A phenylalanine on one of the target's strands lies against a tryptophan, a histidine and a valine of the binder, in the middle of a site rich in aromatic rings and aspartates. The target is a DUF3081 domain-containing protein from Gammaproteobacteria, and the binder is a nanobody. Nobody has measured binding here: every structure and outcome comes from a structure prediction model.

Target sequence: MEKEHKIDVKQALRVFDKATREGEKRDDGWHYRGLTCSTDFDGYTVFISDGRAQLTVFFHNKYTVDYGNPLELQEFVDLLAKIDRADS

Starting nanobody: EVQLLESGGGEVQPGGSLRLSCAASGFTISSYPMSWYRQAPGKQREWVSHISRSGITVYAESVKGRFTISRDNAKNTLYLQMSSLRAEDTAVYYCARLSFDDPRPSYVWGQGTLVTVKP

Residues are numbered sequentially along each chain, not by an antibody scheme. Every substitution is in the nanobody, and each mutant is compared with its parent, the best design so far.

What happens with lysine in place of Pro33 and glycine in place of Pro103? The first proline, in CDR1, grazes target Asp66, while the second, in CDR3, rests on target Asp28.

Prediction: A loss, and the model cannot place the mutant reliably. Removing two prolines may loosen the loops, though their effects cannot be separated.

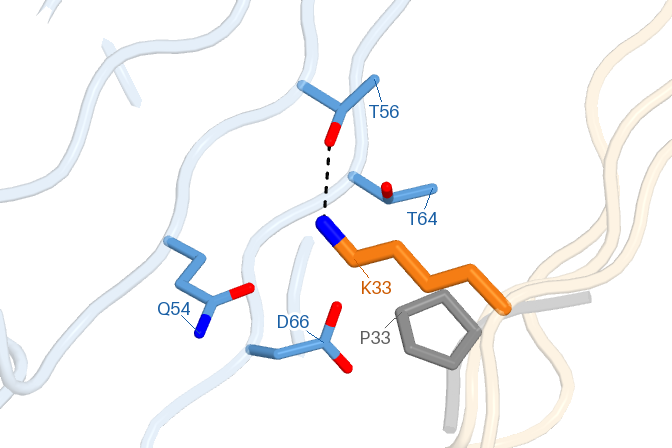
Lysine (orange) in place of Pro33 (gray), with target Gln54, Thr56, Thr64 and Asp66 in blue. In every panel, a dashed line is a polar contact in that particular model; the discussion ignores those that don't recur across predictions.

Pro105 in CDR3 lies against target Phe47. What does phenylalanine in its place do?

Prediction: The mutant underperforms in silico and has no dependable pose. Two aromatic rings can pair well, but this spot may need proline's compact shape or its restraint on the backbone.

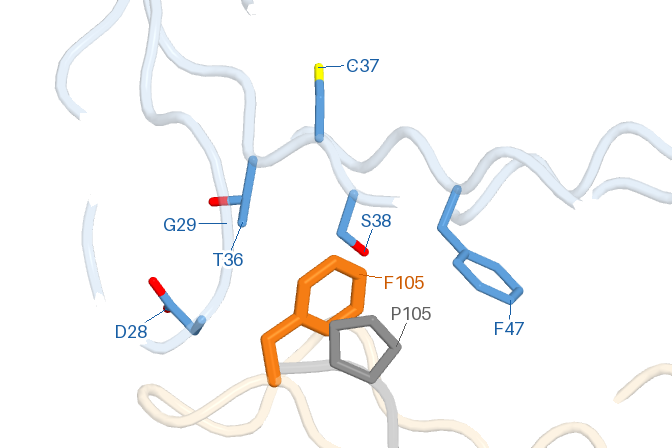
Phenylalanine in place of Pro105, with target Asp28, Ser38 and Phe47.

How about serine in place of Arg53 together with valine in place of Phe100? The CDR2 arginine meets target Asp66 through packing, a salt bridge and a backbone hydrogen bond. The CDR3 phenylalanine touches target Phe47 and Gln54.

Prediction: The pair is predicted to diminish binding, and its placement is uncertain. Both side chains shrink, so lost contact at either could be responsible.

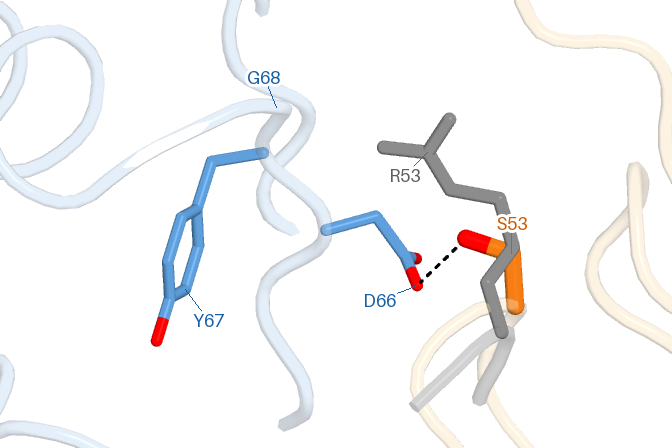
Serine in place of Arg53, with target Asp66, Tyr67 and Gly68.

His50 in CDR2 sits against target Phe58 and Thr64 and hydrogen-bonds to the threonine. What follows from leucine in its place?

Prediction: The mutant is less likely to bind, by the model, and no clear complex emerges. Leucine offers a greasy surface but probably cannot mimic a flat, polar ring.

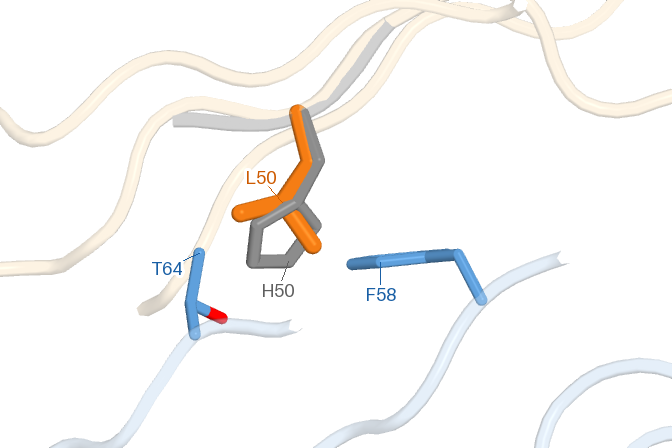
Leucine in place of His50, laid onto the parent's pose, with target Phe58 and Thr64.

What if the CDR2 arginine moves one position, with arginine in place of Ser52 and serine in place of Arg53? The original residues touch target Thr64 and Asp66, respectively.

Prediction: The swap is inferior by the score, with no trustworthy pose. Net charge is unchanged, which suggests that the location of the long side chain matters.

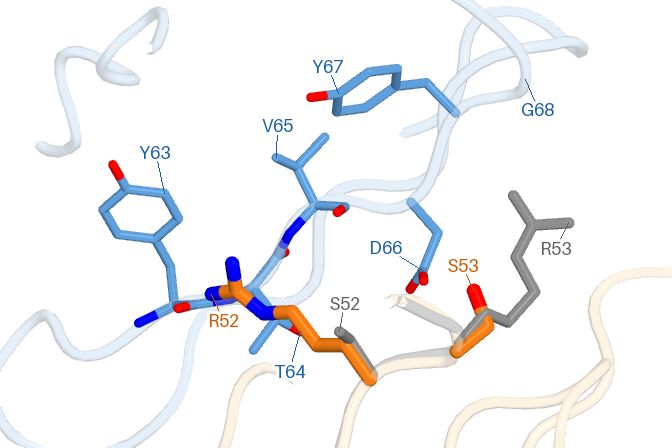
Arginine in place of Ser52 and serine in place of Arg53, laid onto the parent's pose, with target Tyr63 through Gly68.

How does asparagine in place of Arg53 fare on its own, given the arginine's contact with target Asp66?

Prediction: A loss, with the complex left unresolved. Asparagine can form hydrogen bonds, but it lacks the reach and charge that may help hold this parent's CDR2 on the target.

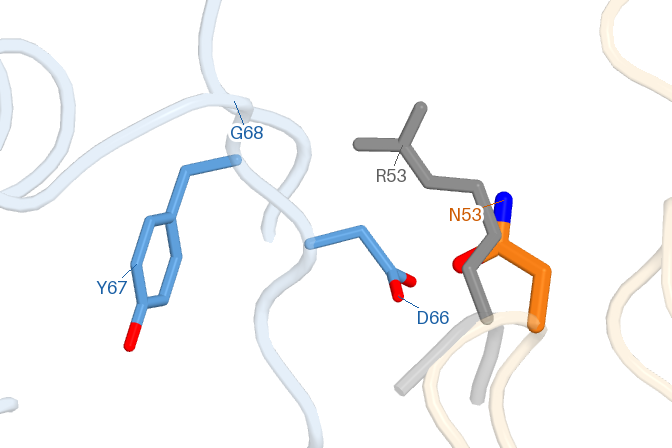
Asparagine in place of Arg53, with target Asp66, Tyr67 and Gly68.

Threonine in place of Ser52 keeps the hydroxyl and adds a methyl group. What does that do where serine touches target Thr64?

Prediction: It underperforms in silico, and the model finds no convincing fit. The space may be too narrow for a branched side chain.

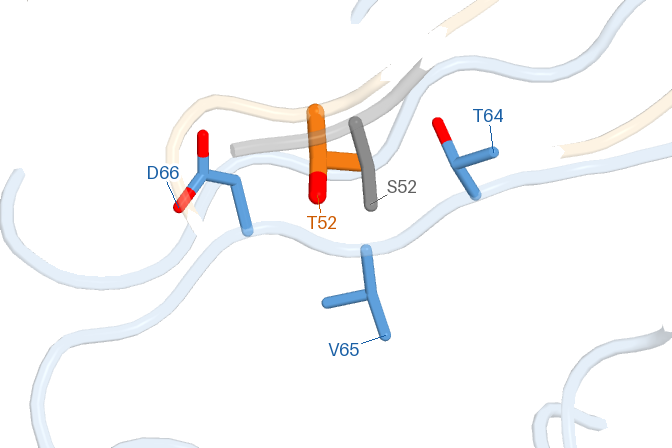
Threonine in place of Ser52, with target Thr64, Val65 and Asp66.

And tyrosine in place of Ser52, bringing a ring to the same contact with target Thr64?

Prediction: Binding is predicted to diminish, again without a reliable pose. Arginine, threonine and tyrosine are all larger than serine, so crowding is a plausible common cause.

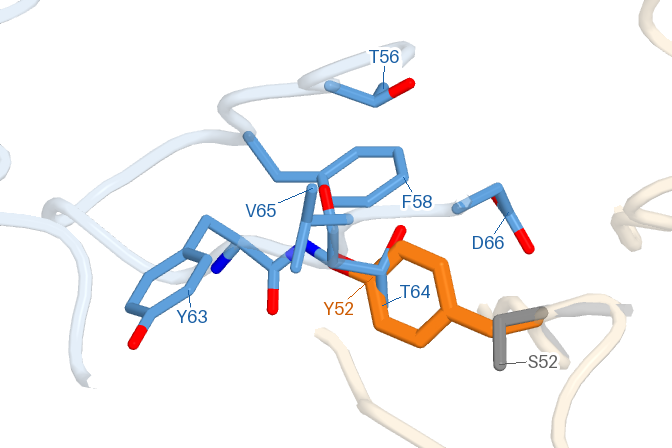
Tyrosine in place of Ser52, laid onto the parent's pose, with target Phe58, Thr64 and Asp66.

Ser99 in CDR3 makes no lasting contact with the target. What comes of threonine in its place?

Prediction: A loss, and the placement becomes uncertain. The contacts do not explain this, though an effect on loop shape is possible.

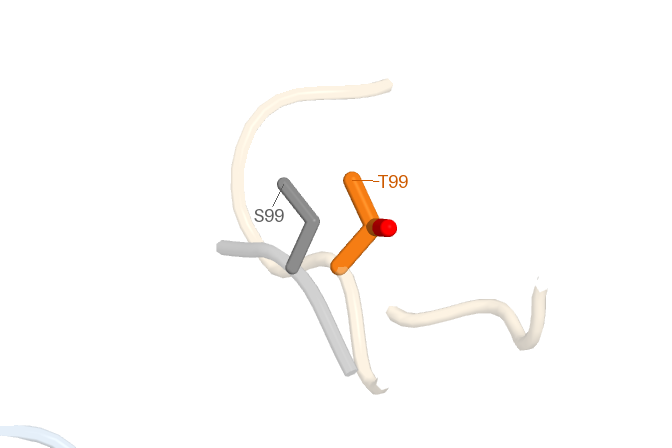
Threonine in place of Ser99, with no target residue near enough to draw.

What about serine in place of Arg53 with glycine in place of Phe100? The arginine engages target Asp66, and the ring covers target Phe47 and Gln54.

Prediction: By the model, this mutant is less likely to bind and has no settled pose. Glycine removes the ring and may slacken CDR3, but the missing arginine could contribute too.

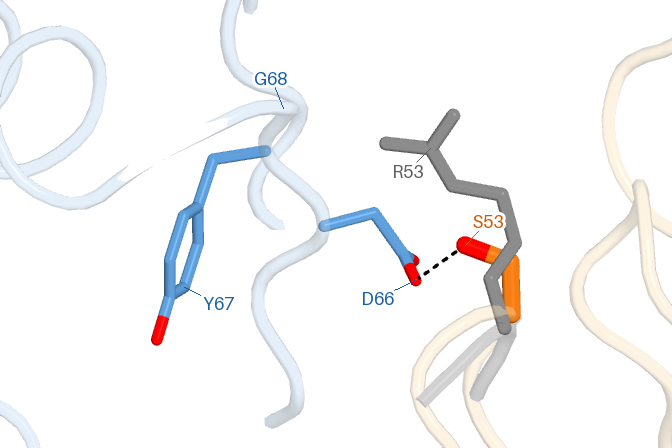
Serine in place of Arg53, beside target Asp66, Tyr67 and Gly68.

What does proline in place of Phe100 do alone, at that contact with target Phe47 and Gln54?

Prediction: The mutant is inferior by the score and cannot be positioned with confidence. Like valine and glycine, proline probably covers less of the target's ring, and it may also bend the loop.

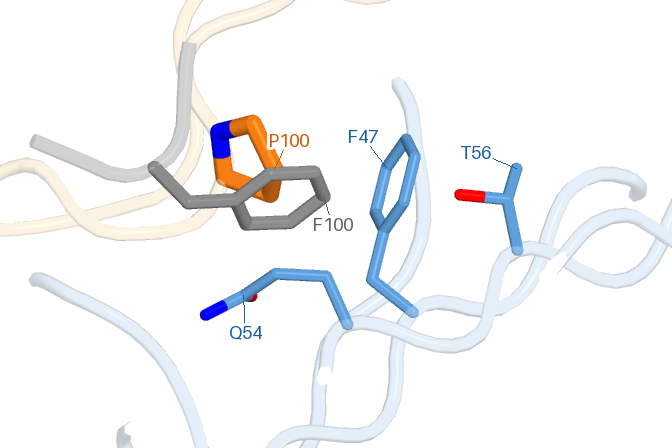
Proline in place of Phe100, laid onto the parent's pose, with target Phe47, Gln54 and Thr56.

Tyrosine in place of Arg53 exchanges one large side chain for another at target Asp66. Which way does that go?

Prediction: It underperforms in silico, leaving no clear pose. Since serine, asparagine and tyrosine all appear in losses, this parent seems to prefer arginine's flexible length or its charge.

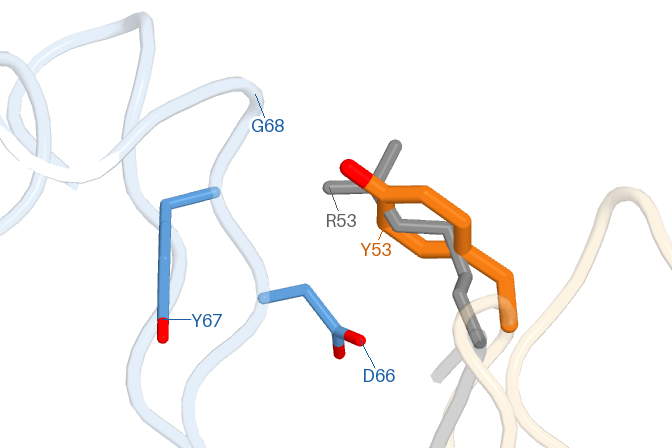
Tyrosine in place of Arg53, with target Asp66, Tyr67 and Gly68.

What is the effect of alanine in place of Pro33, the CDR1 residue that only brushes target Asp66?

Prediction: A loss with an uncertain pose, so the starting design remains the parent. So faint a contact explains little, and proline may instead be supporting the loop's shape.

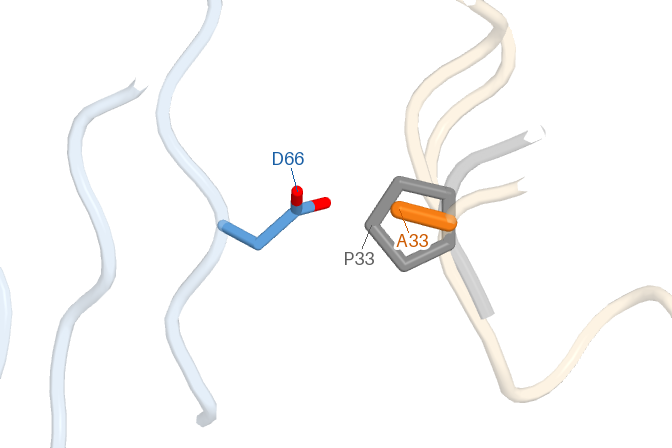
Alanine in place of Pro33, with target Asp66.

Ser54 in CDR2 also just brushes target Asp66. What happens with methionine in its place?

Prediction: A large predicted gain, and this mutant becomes the parent. Met54 lies against target Asp66 and Tyr67 and makes a backbone hydrogen bond to Asp66. Nearby, the binder's Ser52 gains a hydrogen bond to that aspartate, and its Ile56 settles on target Thr64. Methionine's long, pliable side chain suits an aromatic neighbor and probably helps seat the whole loop. The binder's Arg53 loses its salt bridge, so that pairing appears dispensable here.

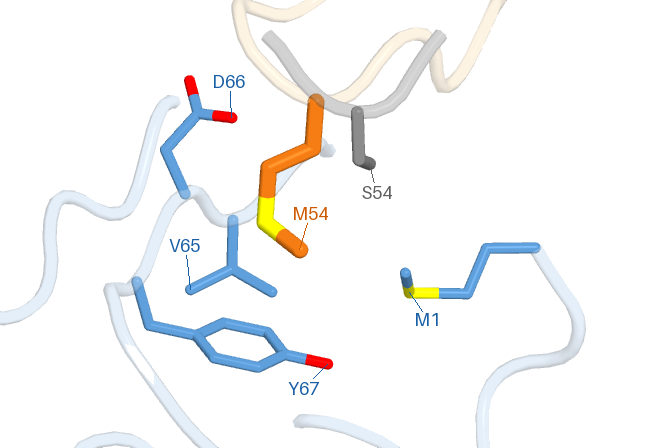
Methionine in place of Ser54, with target Met1, Val65, Asp66 and Tyr67.

How does this parent respond to tyrosine in place of both Ser52 and Phe100? The serine now touches target Thr64 and hydrogen-bonds to target Asp66, while the phenylalanine still meets target Phe47 and Gln54.

Prediction: The mutant is far inferior by the score, with no dependable complex. Crowding at position 52 would fit the earlier results, but the extra hydroxyl at position 100 cannot be judged separately.

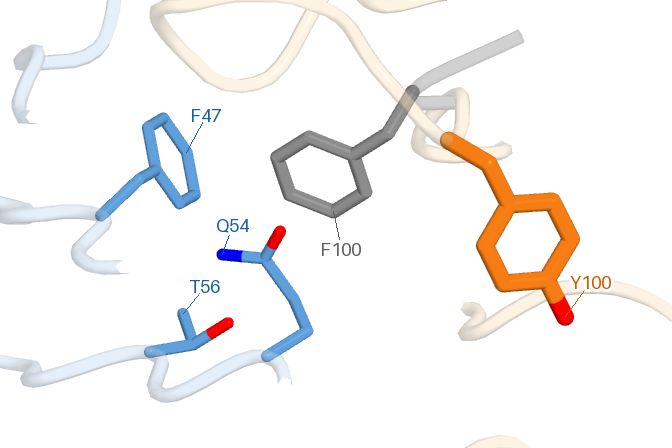
Tyrosine in place of Phe100, laid onto the parent's pose, with target Phe47, Gln54 and Thr56.

What about histidine in place of Pro103, which in this parent hardly reaches target Asp28?

Prediction: The substitution is predicted to boost binding and is carried forward. His103 rests against the aspartate, probably because a larger, polar ring reaches and suits this acidic loop better than proline does.

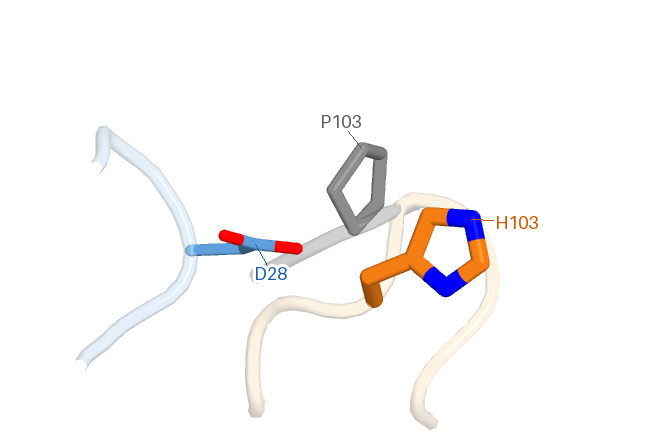
Histidine in place of Pro103, with target Asp28.

What follows from serine in place of Met54 and asparagine in place of Ile56? Within CDR2, the methionine contacts target Asp66 and Tyr67, and the isoleucine contacts target Thr64.

Prediction: A loss, so the parent stays. Ser54 only skims target Asp66, and Asn56 only skims target His5, Thr64 and Val65, although the binder's framework Arg45 now meets target Phe41. Giving up methionine's packing is the likely cost, considering the earlier single substitution at that position.

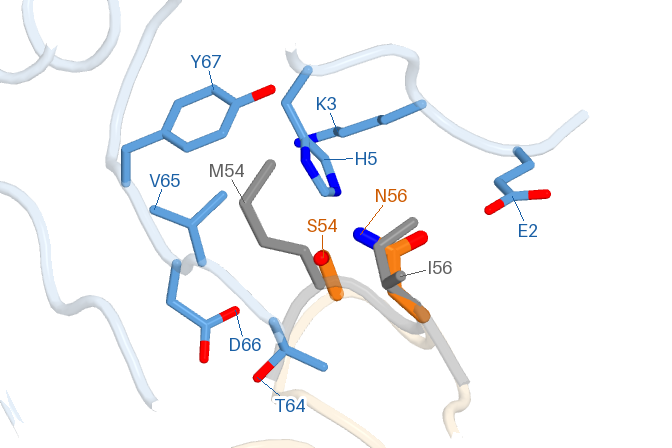
Serine in place of Met54 and asparagine in place of Ile56, with target His5, Thr64, Val65, Asp66 and Tyr67.

His50 still lies against target Phe58 and Thr64, now without its hydrogen bond. What does valine in its place do?

Prediction: The mutant is far less likely to bind, by the model, and its position is unresolved. With leucine and valine both losing, the ring's shape or polarity seems to matter beyond any single hydrogen bond.

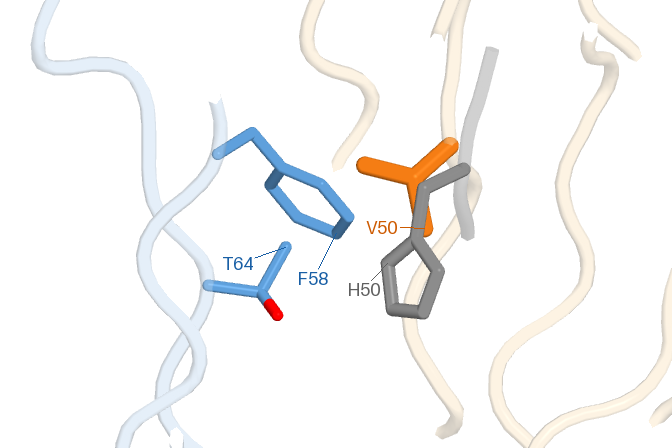
Valine in place of His50, with target Phe58 and Thr64.

What about asparagine in place of Ile56 with lysine in place of Arg104? The isoleucine touches target Thr64. The CDR3 arginine lies along target Asp27 and Asp28 and hydrogen-bonds to the backbone of Asp27.

Prediction: The pair outperforms the parent in silico, and both substitutions are kept. Asn56 now rests on target Lys3, while Lys104 stays against both aspartates without the hydrogen bond. A polar amide may suit its new neighbor, and lysine preserves positive charge beside the acids, but neither substitution can be credited alone.

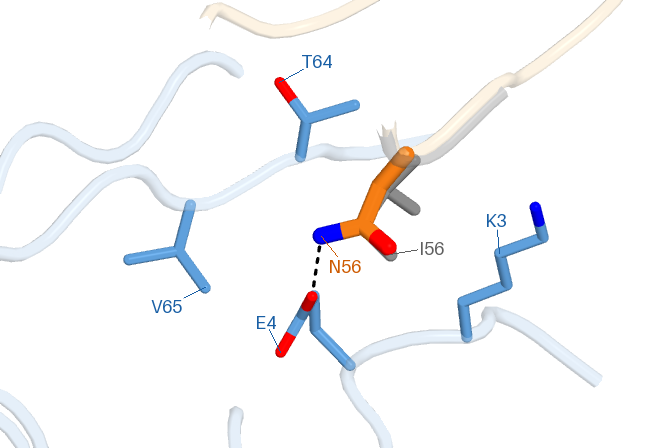
Asparagine in place of Ile56, with target Lys3, Glu4, Thr64 and Val65.

This last mutant is the best design overall, far superior to the start by the score and with a confidently predicted interface. It carries methionine in place of Ser54, asparagine in place of Ile56, histidine in place of Pro103 and lysine in place of Arg104.

Final nanobody: EVQLLESGGGEVQPGGSLRLSCAASGFTISSYPMSWYRQAPGKQREWVSHISRMGNTVYAESVKGRFTISRDNAKNTLYLQMSSLRAEDTAVYYCARLSFDDHKPSYVWGQGTLVTVKP

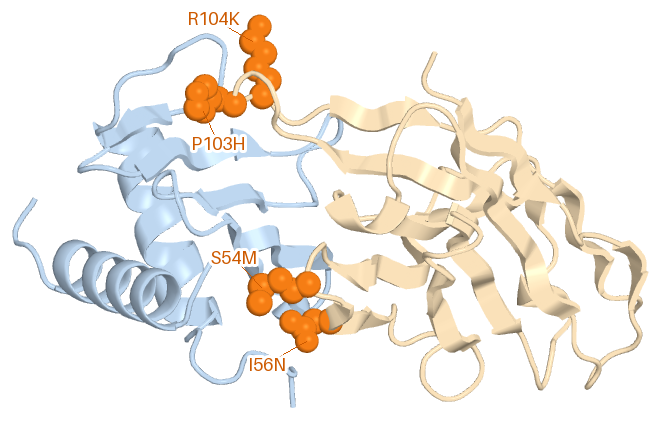
The whole final complex, with the target pale blue, the binder pale orange and the side chains that differ from the start as orange spheres.

What, then, does this target want from a binder? The predictions favor rings and nonpolar side chains over its phenylalanines. The binder's Trp47, His50 and Val58 cover target Phe58, its Leu98, Phe100 and Pro105 cover target Phe47, and its Tyr107 and Trp109 cover target Phe41. Target Lys62 takes a salt bridge from the binder's Glu61 and a backbone hydrogen bond from its Tyr59, though neither position is varied here.

Along the target strand bearing Thr64 and Asp66, the model favors a CDR2 with small Ser52, long Arg53 and a methionine at 54 that reaches target Tyr67, the source of the largest predicted gain. Beside target Asp27 and Asp28, it favors histidine at binder position 103 and accepts a positive side chain at 104. The binder's Asn56 and Lys104 are supported only as a pair.

The predictions argue against enlarging the binder's Ser52, putting aliphatic residues in place of its His50 or Phe100, and exchanging its Arg53 for the neutral residues tried. They also favor keeping its Pro33, Ser99 and Pro105, which may shape the loops that present the other contacts.